The target is the flagellar motor switch protein FliG from Spirochaeta thermophila.

Target sequence: MKARIPHERILKEARRLDPVSLHNILMRTPDAEIAIPLLFMGEAEQRFLLSVLSEEKAARIRALMGRLQRVKIPYEMYSEVVKNLLIRLQGGRPPDVGTYYRPGIPRG

Starting binder sequence: SSSSYFDLPDGEILLIATMIAVQKGKIKDPKVESLARRMKNVQGIDEEEFKKLLKELIKVLKKYADEDETIRQFLETFYLEELQ

The two are predicted to dock like this:
């Protein structure tokens, strides 16, 4: 069991941000990239993050979480999404998934 | 009535699974990679183009469902019946 707890790092970062910054970051984040980490959080933590969103986006994410109950989320998918959400909360722009390494274009 | 509203989050899930399959080399199909990149480029910007690309991605991904359990389960769960 890989115990800890990438989603607790999300919560730590979210609690450090001012409410307006957190709202703006999460409103720009794709619904699926919020829903997947939420599946692994407790109910209180889910309510916290969903309360930051508009009612419409929160409703979409709740509905998606319900549909995701029927599937198994592979650890790699969960891990990548959590990593990208952490990058967003820390003020960065996550890299495209699927781009591992690209040798530089020849300089000449 | 706004079925396009519900399609976008499900399509985002499929997009993530597809990009991971391409990254891992489980899908080595330039058309799949091109569609996924184009979808990422319009995500959150042009919903109608995202939906058009999603429909094409679903068609192309069907042949890879036997090779990737995650893609198979997402196609069967989200798109078998609602996007035909």

Every structure described here is predicted, and every verdict on binding is computed from those structures rather than measured.

The first design applies p.Ile16Val + p.Ile20Ser + p.Lys40Glu + p.Phe74Met to the starting binder. There, Ile16 rests on target Ala32, Met77 and Val81, Ile20 on target Glu76 and Met77, and Phe74 on target Val71, Ile73 and Met77. Binder Lys40 forms a salt bridge with target Glu33, near target Arg88. Under these mutations, the interface is predicted to become much weaker, so the starting binder remains the incumbent, the best design so far. No reliable bound arrangement emerges. Lost hydrophobic packing and a charge reversal facing target Glu33 are plausible causes, but their effects cannot be separated.

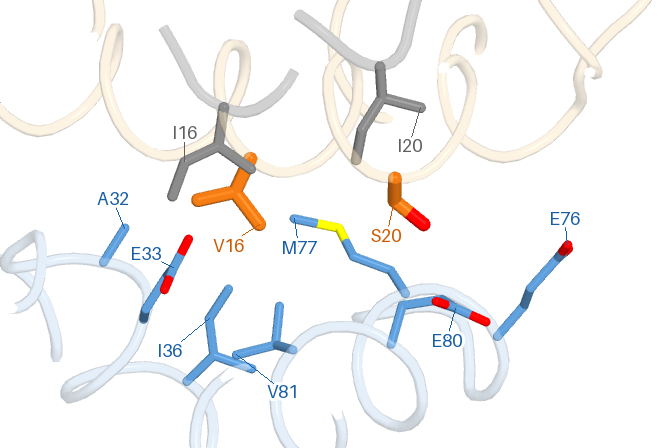
Binder p.Ile16Val + p.Ile20Ser near target Ala32, Glu76, Met77 and Val81, with old side chains in gray, new ones in orange and target residues in blue. Each close-up shows one of several predicted models, with close polar atoms joined by dashes; only those that persist from model to model count as bonds in the text.

The mutation p.Tyr5Phe removes the hydroxyl from a binder loop residue that has no lasting contact with the target. With this mutation, the modelled association seems to hold at about the same level, and the incumbent stays. Phe5 does not engage the target either, which suggests that the hydroxyl matters little to the interface.

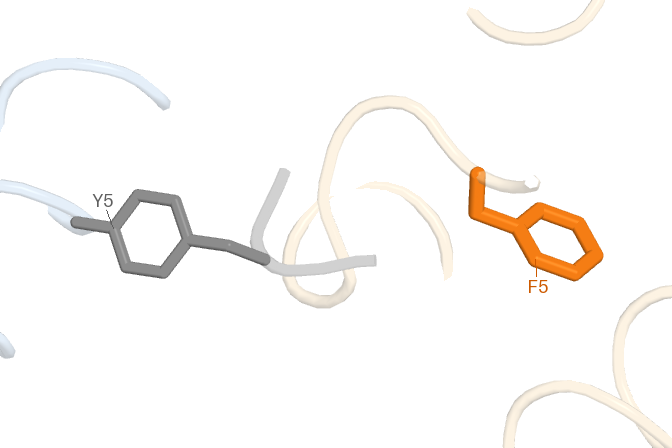
Binder p.Tyr5Phe, with the old binder superposed on the new pose and no target residue near enough to draw.

In the loop after binder helix 1, p.Lys26Arg replaces a lysine that makes no consistent target contact. The predicted outcome is a more stable complex, and this design becomes the incumbent. Arg26 forms a salt bridge with target Glu76, while binder Lys24 gives up its packing against that glutamate. Arginine's longer reach and broad guanidinium group probably let it pair with a carboxylate that lysine misses from this position.

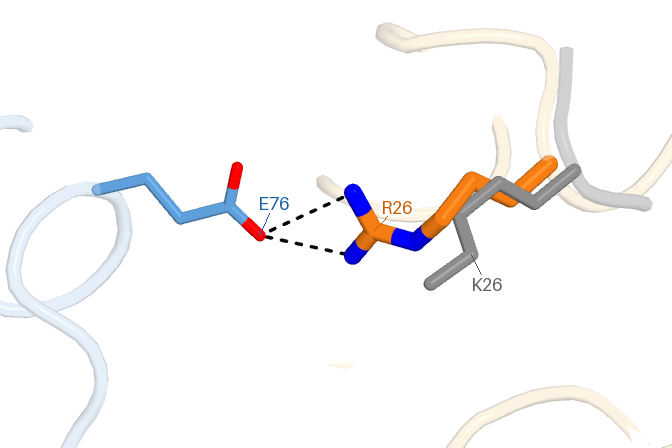
Binder p.Lys26Arg beside target Glu76.

The next design, p.Asp7Asn, neutralizes a binder loop aspartate that forms a salt bridge with target Arg67 in the incumbent. Should this mutation be made, recognition of the target is expected to improve, so Asn7 is carried forward alongside Arg26. The asparagine only grazes Arg67, and the contacts alone do not explain the gain. One possibility is that binder Asp10 already supplies a partner for that arginine, making another acid more costly to desolvate than it is worth.

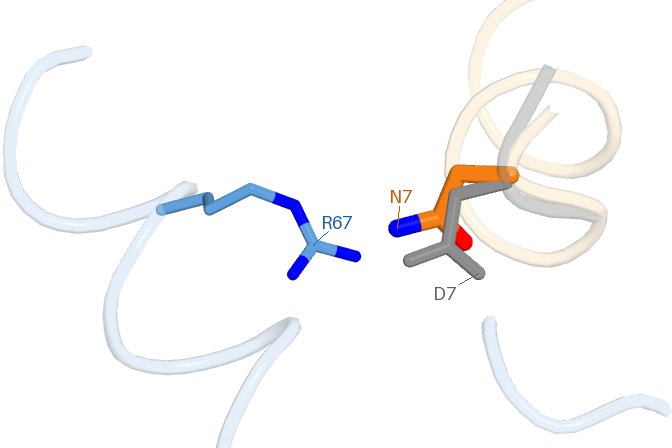
Binder p.Asp7Asn beside target Arg67.

The combination p.Glu12Asp + p.Ile13Asp + p.Lys24Met + p.Thr70Leu alters binder helices 1 and 4. Glu12 lies against target Pro30 and hydrogen-bonds to the backbone of target Asp31 and Ala32, while Ile13 sits among target Ala32, Ile36, Leu64 and Leu68. Lys24 brushes target Glu76, and Thr70 rests on target Pro74. Under this set, the computed interface becomes far weaker, and the incumbent is kept. The binder can no longer be placed with confidence. A carboxylate at position 13, facing a nonpolar patch, is a likely contributor, and the shorter Asp12 may fall short of the target backbone, though neither is tested alone.

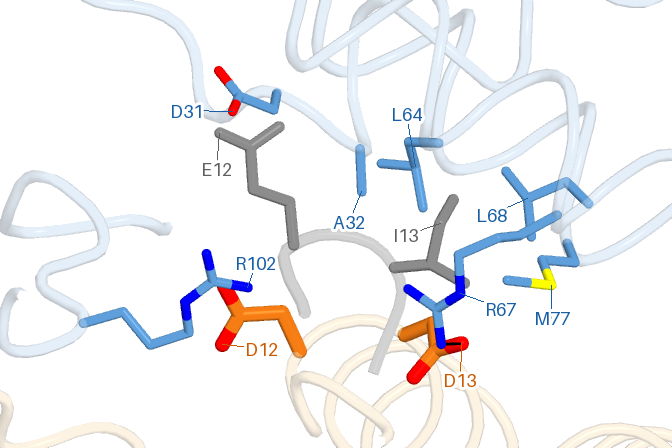
Binder p.Glu12Asp + p.Ile13Asp near target Asp31, Ala32, Leu64 and Leu68.

On binder helix 1, p.Met19Phe puts an aromatic ring in place of a methionine that leans on target Val97. With this mutation, the predicted association seems to deteriorate, and Met19 is retained. Phe19 still contacts Val97, and binder Glu12 even loses its close approach to the like-charged target Asp31, so the contacts offer no clear explanation. A flexible methionine may simply fit this spot better than a rigid ring.

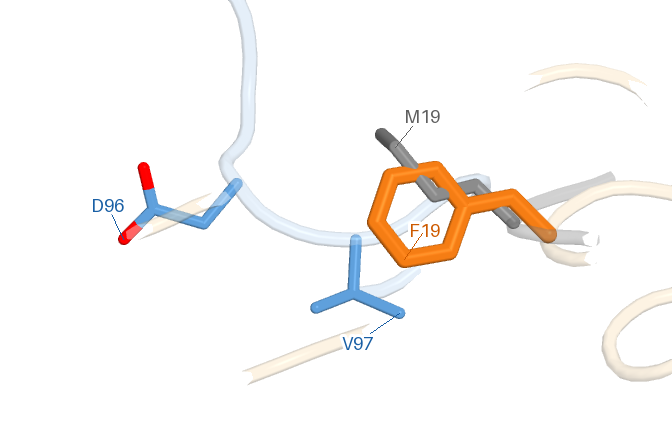
Binder p.Met19Phe beside target Asp96 and Val97.

The mutation p.Ala17Asp changes a small residue of binder helix 1 that only just reaches target Met77. Its computed outcome is a greatly destabilized complex, and the incumbent stands. There is no dependable bound structure to inspect. Position 17 lies between binder Ile13 and Ile20 on the contact face, so aspartate probably brings both extra bulk and an unpaired charge into nonpolar surroundings. It also favors a helix less than alanine does.

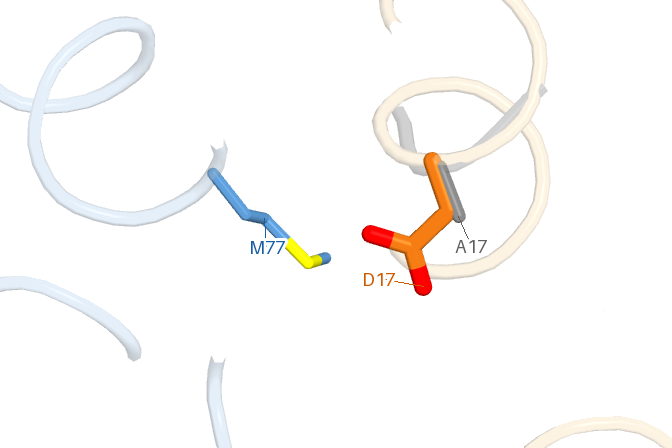
Binder p.Ala17Asp near target Met77, with the variant superposed on the earlier design's pose.

The design p.Arg26Lys returns the binder loop residue paired with target Glu76 to its original identity. Should this reversion be made, recognition of the target is predicted to deteriorate, so Arg26 stays. Lys26 has no persistent target contact, and binder Lys24 settles against Glu76 again, apparently without making up the difference. This mirrors the earlier exchange and supports the idea that the arginine's salt bridge is useful.

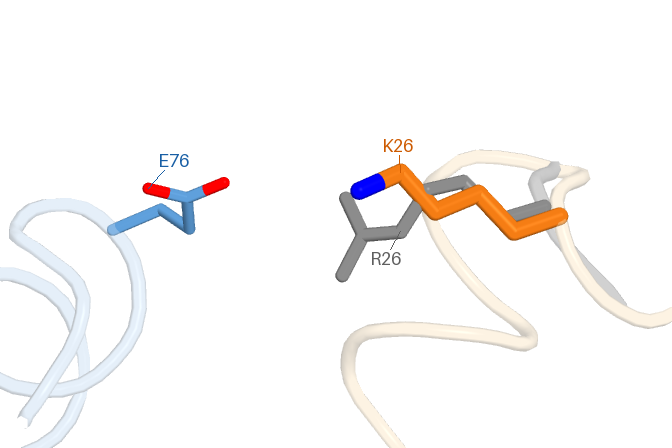
Binder p.Arg26Lys beside target Glu76.

On binder helix 4, p.Gln73Ala shortens a glutamine that lies along target Val71 and Lys72 and hydrogen-bonds to the Lys72 backbone. Under this mutation, the interface is expected to become much weaker, and the incumbent is unchanged. Ala73 keeps only a glancing contact with Val71. A methyl group cannot replace the amide's hydrogen bond or cover the same surface, and these losses together probably account for the drop.

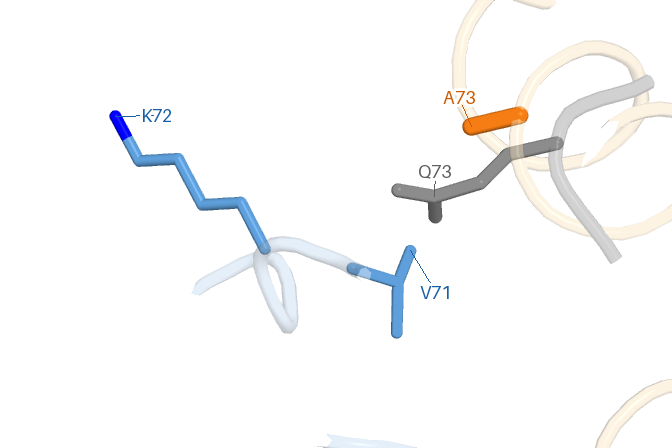
Binder p.Gln73Ala beside target Val71 and Lys72.

Further along that helix, p.Phe78Lys replaces a ring that lies against target Arg67 and Leu68. With this mutation, the modelled association seems to deteriorate sharply, and Phe78 is kept. Lys78 merely skims target Arg70, and binder Phe74 loses its contact with target Ile73. The ring likely helps to seat helix 4, whereas lysine offers less nonpolar surface and brings a positive charge toward the target's arginines.

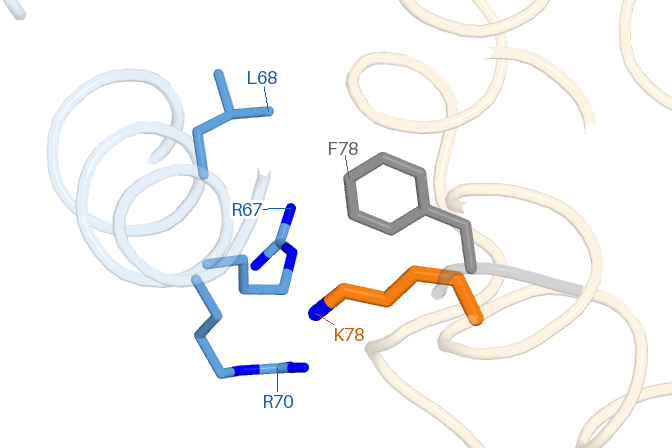
Binder p.Phe78Lys near target Arg67, Leu68 and Arg70.

The mutation p.Glu33Arg reverses a charge on binder helix 2, at a position with no regular target contact. The predicted outcome leaves the complex essentially unchanged, and the mutation is not adopted. Binder Arg33 reaches the edges of target Val97 and Tyr100, presumably too lightly to add much.

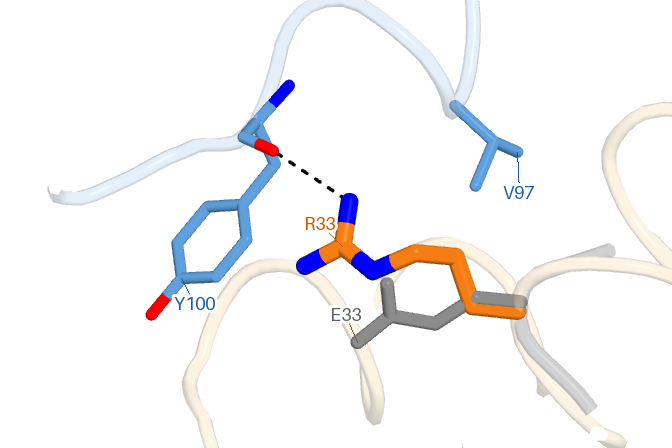
Binder p.Glu33Arg near target Val97 and Tyr100.

Another design combines p.Met19Phe + p.Ile20Leu + p.Lys24Arg + p.Lys40Arg. In the incumbent, Met19 touches target Val97, Ile20 rests on target Glu76, Met77 and Glu80, Lys24 grazes target Glu76, and Lys40 pairs with target Glu33. Should these mutations be made, recognition is predicted to deteriorate greatly, so none is carried forward. The binder shifts on the target. Phe19 now meets target Tyr100, Leu20 keeps the same neighbors, Arg24 forms a salt bridge with target Glu76, and Arg40 trades its salt bridge for contact with target Val97. Binder Pro9 also parts from target Asp31, and binder Glu12 loses both target Pro30 and its hydrogen bond to the Asp31 backbone. Together, these conservative-looking changes may unseat the start of helix 1. Only p.Met19Phe has been tried alone, with a smaller predicted loss.

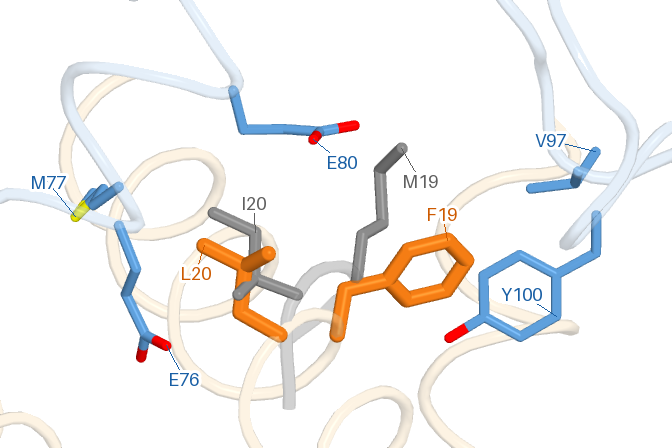
Binder p.Met19Phe + p.Ile20Leu near target Glu76, Met77, Glu80, Val97 and Tyr100.

The set p.Ile13Ala + p.Ala17Ser + p.Gln73Tyr + p.Phe74Tyr spans binder helices 1 and 4. Ile13 contacts target Ala32, Ile36, Leu64 and Leu68, and Ala17 brushes target Met77. Gln73 hydrogen-bonds to the backbone of target Lys72, and Phe74 sits against target Val71, Ile73 and Met77. Under these mutations, the modelled interface becomes far weaker, and the incumbent remains. No trustworthy placement of the binder is found. Less packing at position 13, new hydroxyls near target Met77 and the missing glutamine amide could each contribute.

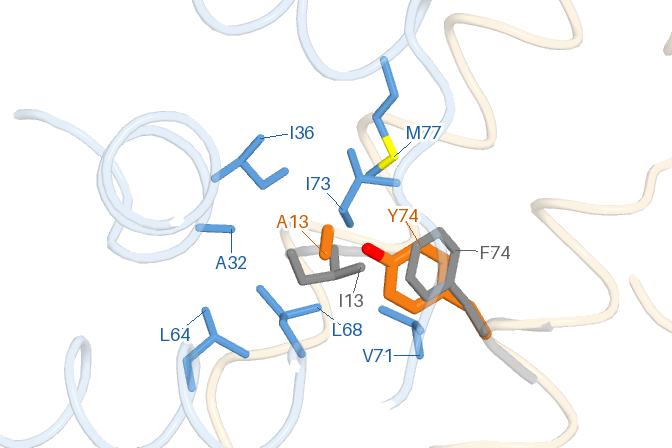
Binder p.Ile13Ala + p.Phe74Tyr near target Leu64, Leu68, Val71, Ile73 and Met77, with the variant superposed on the earlier design's pose.

Near the end of binder helix 4, p.Glu81Pro replaces a glutamate that has no sustained contact with the target. With this mutation, the computed association seems to deteriorate, and binder Glu81 stays. Pro81 does not engage the target either, but binder Met19 loses target Val97, and binder Glu12 is no longer close to the charge of target Asp31. The effect appears indirect. Proline lacks a backbone amide hydrogen and may distort the helix end enough to alter how the binder sits.

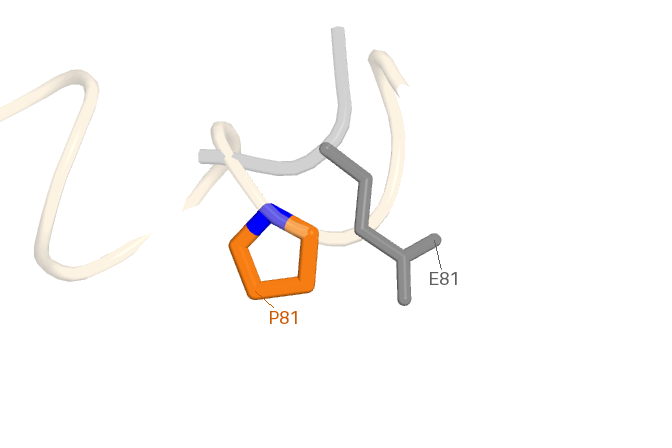
Binder p.Glu81Pro, with no target residue near enough to draw.

In the middle of binder helix 1, p.Ile16Asn puts a polar side chain of similar size where isoleucine meets target Ala32, Met77 and Val81. The predicted outcome is a strongly destabilized complex, and Ile16 is retained. Asn16 makes only faint contact with those residues and target Glu33, while binder Ile20 loses its packing on target Glu80. This patch appears to need a hydrocarbon side chain, since an amide sheds water at a cost that nonpolar neighbors cannot repay.

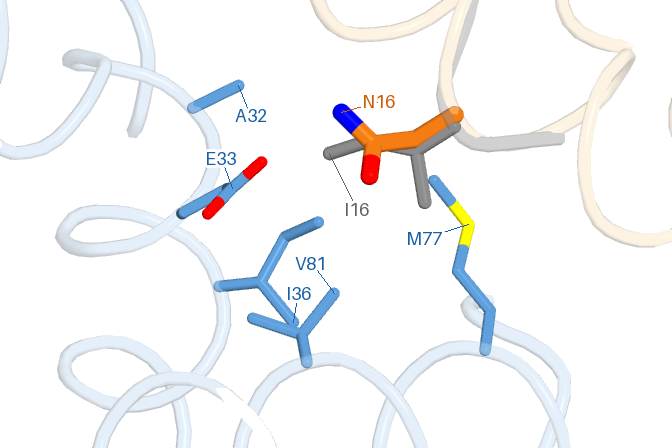
Binder p.Ile16Asn near target Ala32, Glu33, Ile36, Met77 and Val81.

The next combination is p.Pro9Glu + p.Ile13Val + p.Gln23Lys + p.Glu33Lys. On binder helix 1, Pro9 touches target Asp31 and Leu64, Ile13 contacts target Ala32, Ile36, Leu64 and Leu68, and Gln23 just reaches target Glu80. Binder Glu33 has no stable target partner. Should these mutations be made, recognition of the target is expected to improve, and this design becomes the incumbent. Glu9 forms a salt bridge with target Arg67 and lies against target Asp31, Arg60 and Leu64, despite sharing the charge of Asp31. Lys23 pairs with target Glu80, though it is also near target Lys83. Val13 keeps only the target leucines, and Lys33 finds no regular contact. The new salt bridges plausibly outweigh the repulsions and reduced packing, but no single mutation can be credited.

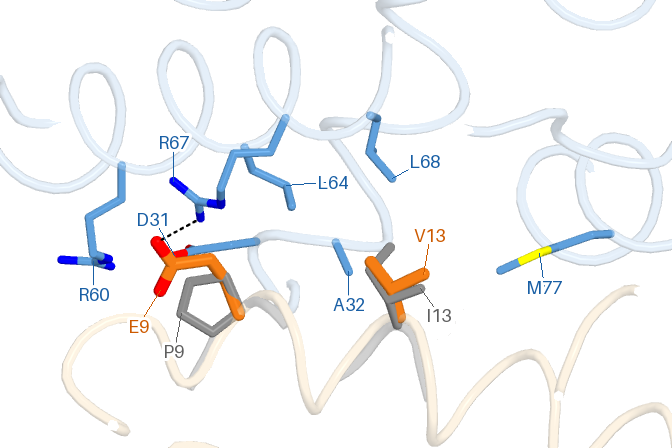
Binder p.Pro9Glu + p.Ile13Val near target Asp31, Arg60, Leu64, Arg67 and Leu68.

The mutation p.Asn7Glu places an acid at the binder loop position where asparagine lightly touches target Arg67. Under this mutation, the interface is predicted to become weaker, and Asn7 is kept. Glu7 lies against Arg67 without forming a salt bridge, and the binder moves. Its Lys40 gains contact with target Tyr100 and its Thr77 gains a backbone hydrogen bond to target Arg70, but Glu9 no longer packs against target Asp31, nor Glu12 against target Pro30. Both acids tried at position 7 fare worse than asparagine, which suggests that this already acidic stretch of the binder is poorly served by more negative charge there.

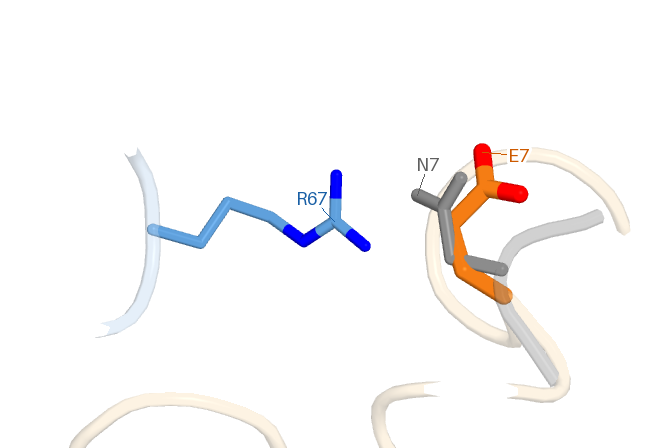
Binder p.Asn7Glu beside target Arg67.

The best design overall carries p.Asp7Asn + p.Pro9Glu + p.Ile13Val + p.Gln23Lys + p.Lys26Arg + p.Glu33Lys. It is predicted to bind far better than the starting binder, and its interface is modelled with confidence.

Final binder sequence: SSSSYFNLEDGEVLLIATMIAVKKGRIKDPKVKSLARRMKNVQGIDEEEFKKLLKELIKVLKKYADEDETIRQFLETFYLEELQ

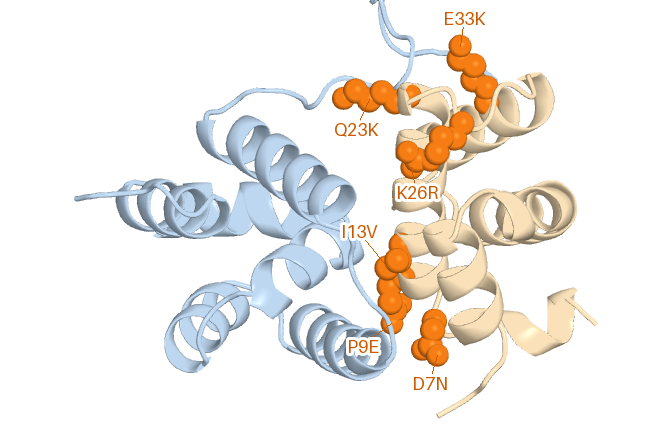
The whole final complex, with the target in pale blue, the binder in pale orange and side chains that differ from the start as orange spheres.

Against this target, the predictions favor a nonpolar center built from binder helices 1 and 4. Isoleucine or valine at position 13 covers target Leu64 and Leu68, Ile16 meets target Ala32, Met77 and Val81, and Ile20 and Phe74 also close around target Met77. Phe78 covers target Arg67 and Leu68, and methionine is preferred to phenylalanine at position 19, beside target Val97. Single mutations give the clearest support for hydrophobic side chains at binder positions 16 and 78, and for Gln73, whose amide reaches the backbone of target Lys72.

Around that center, the predictions favor polar side chains long enough to reach specific partners. Binder Arg26, paired with target Glu76, has the most direct evidence. The best design also sets Glu9 and Asp10 against target Arg67, Lys23 against target Glu80, Lys40 against target Glu33, and Glu12 against the backbone of target Asp31 and Ala32, although none of these is tested alone. On the binder, the predictions disfavor an acid in place of the neutral Asn7 or the small Ala17, polar or charged replacements in the nonpolar center, shortening Gln73, and proline near the end of helix 4.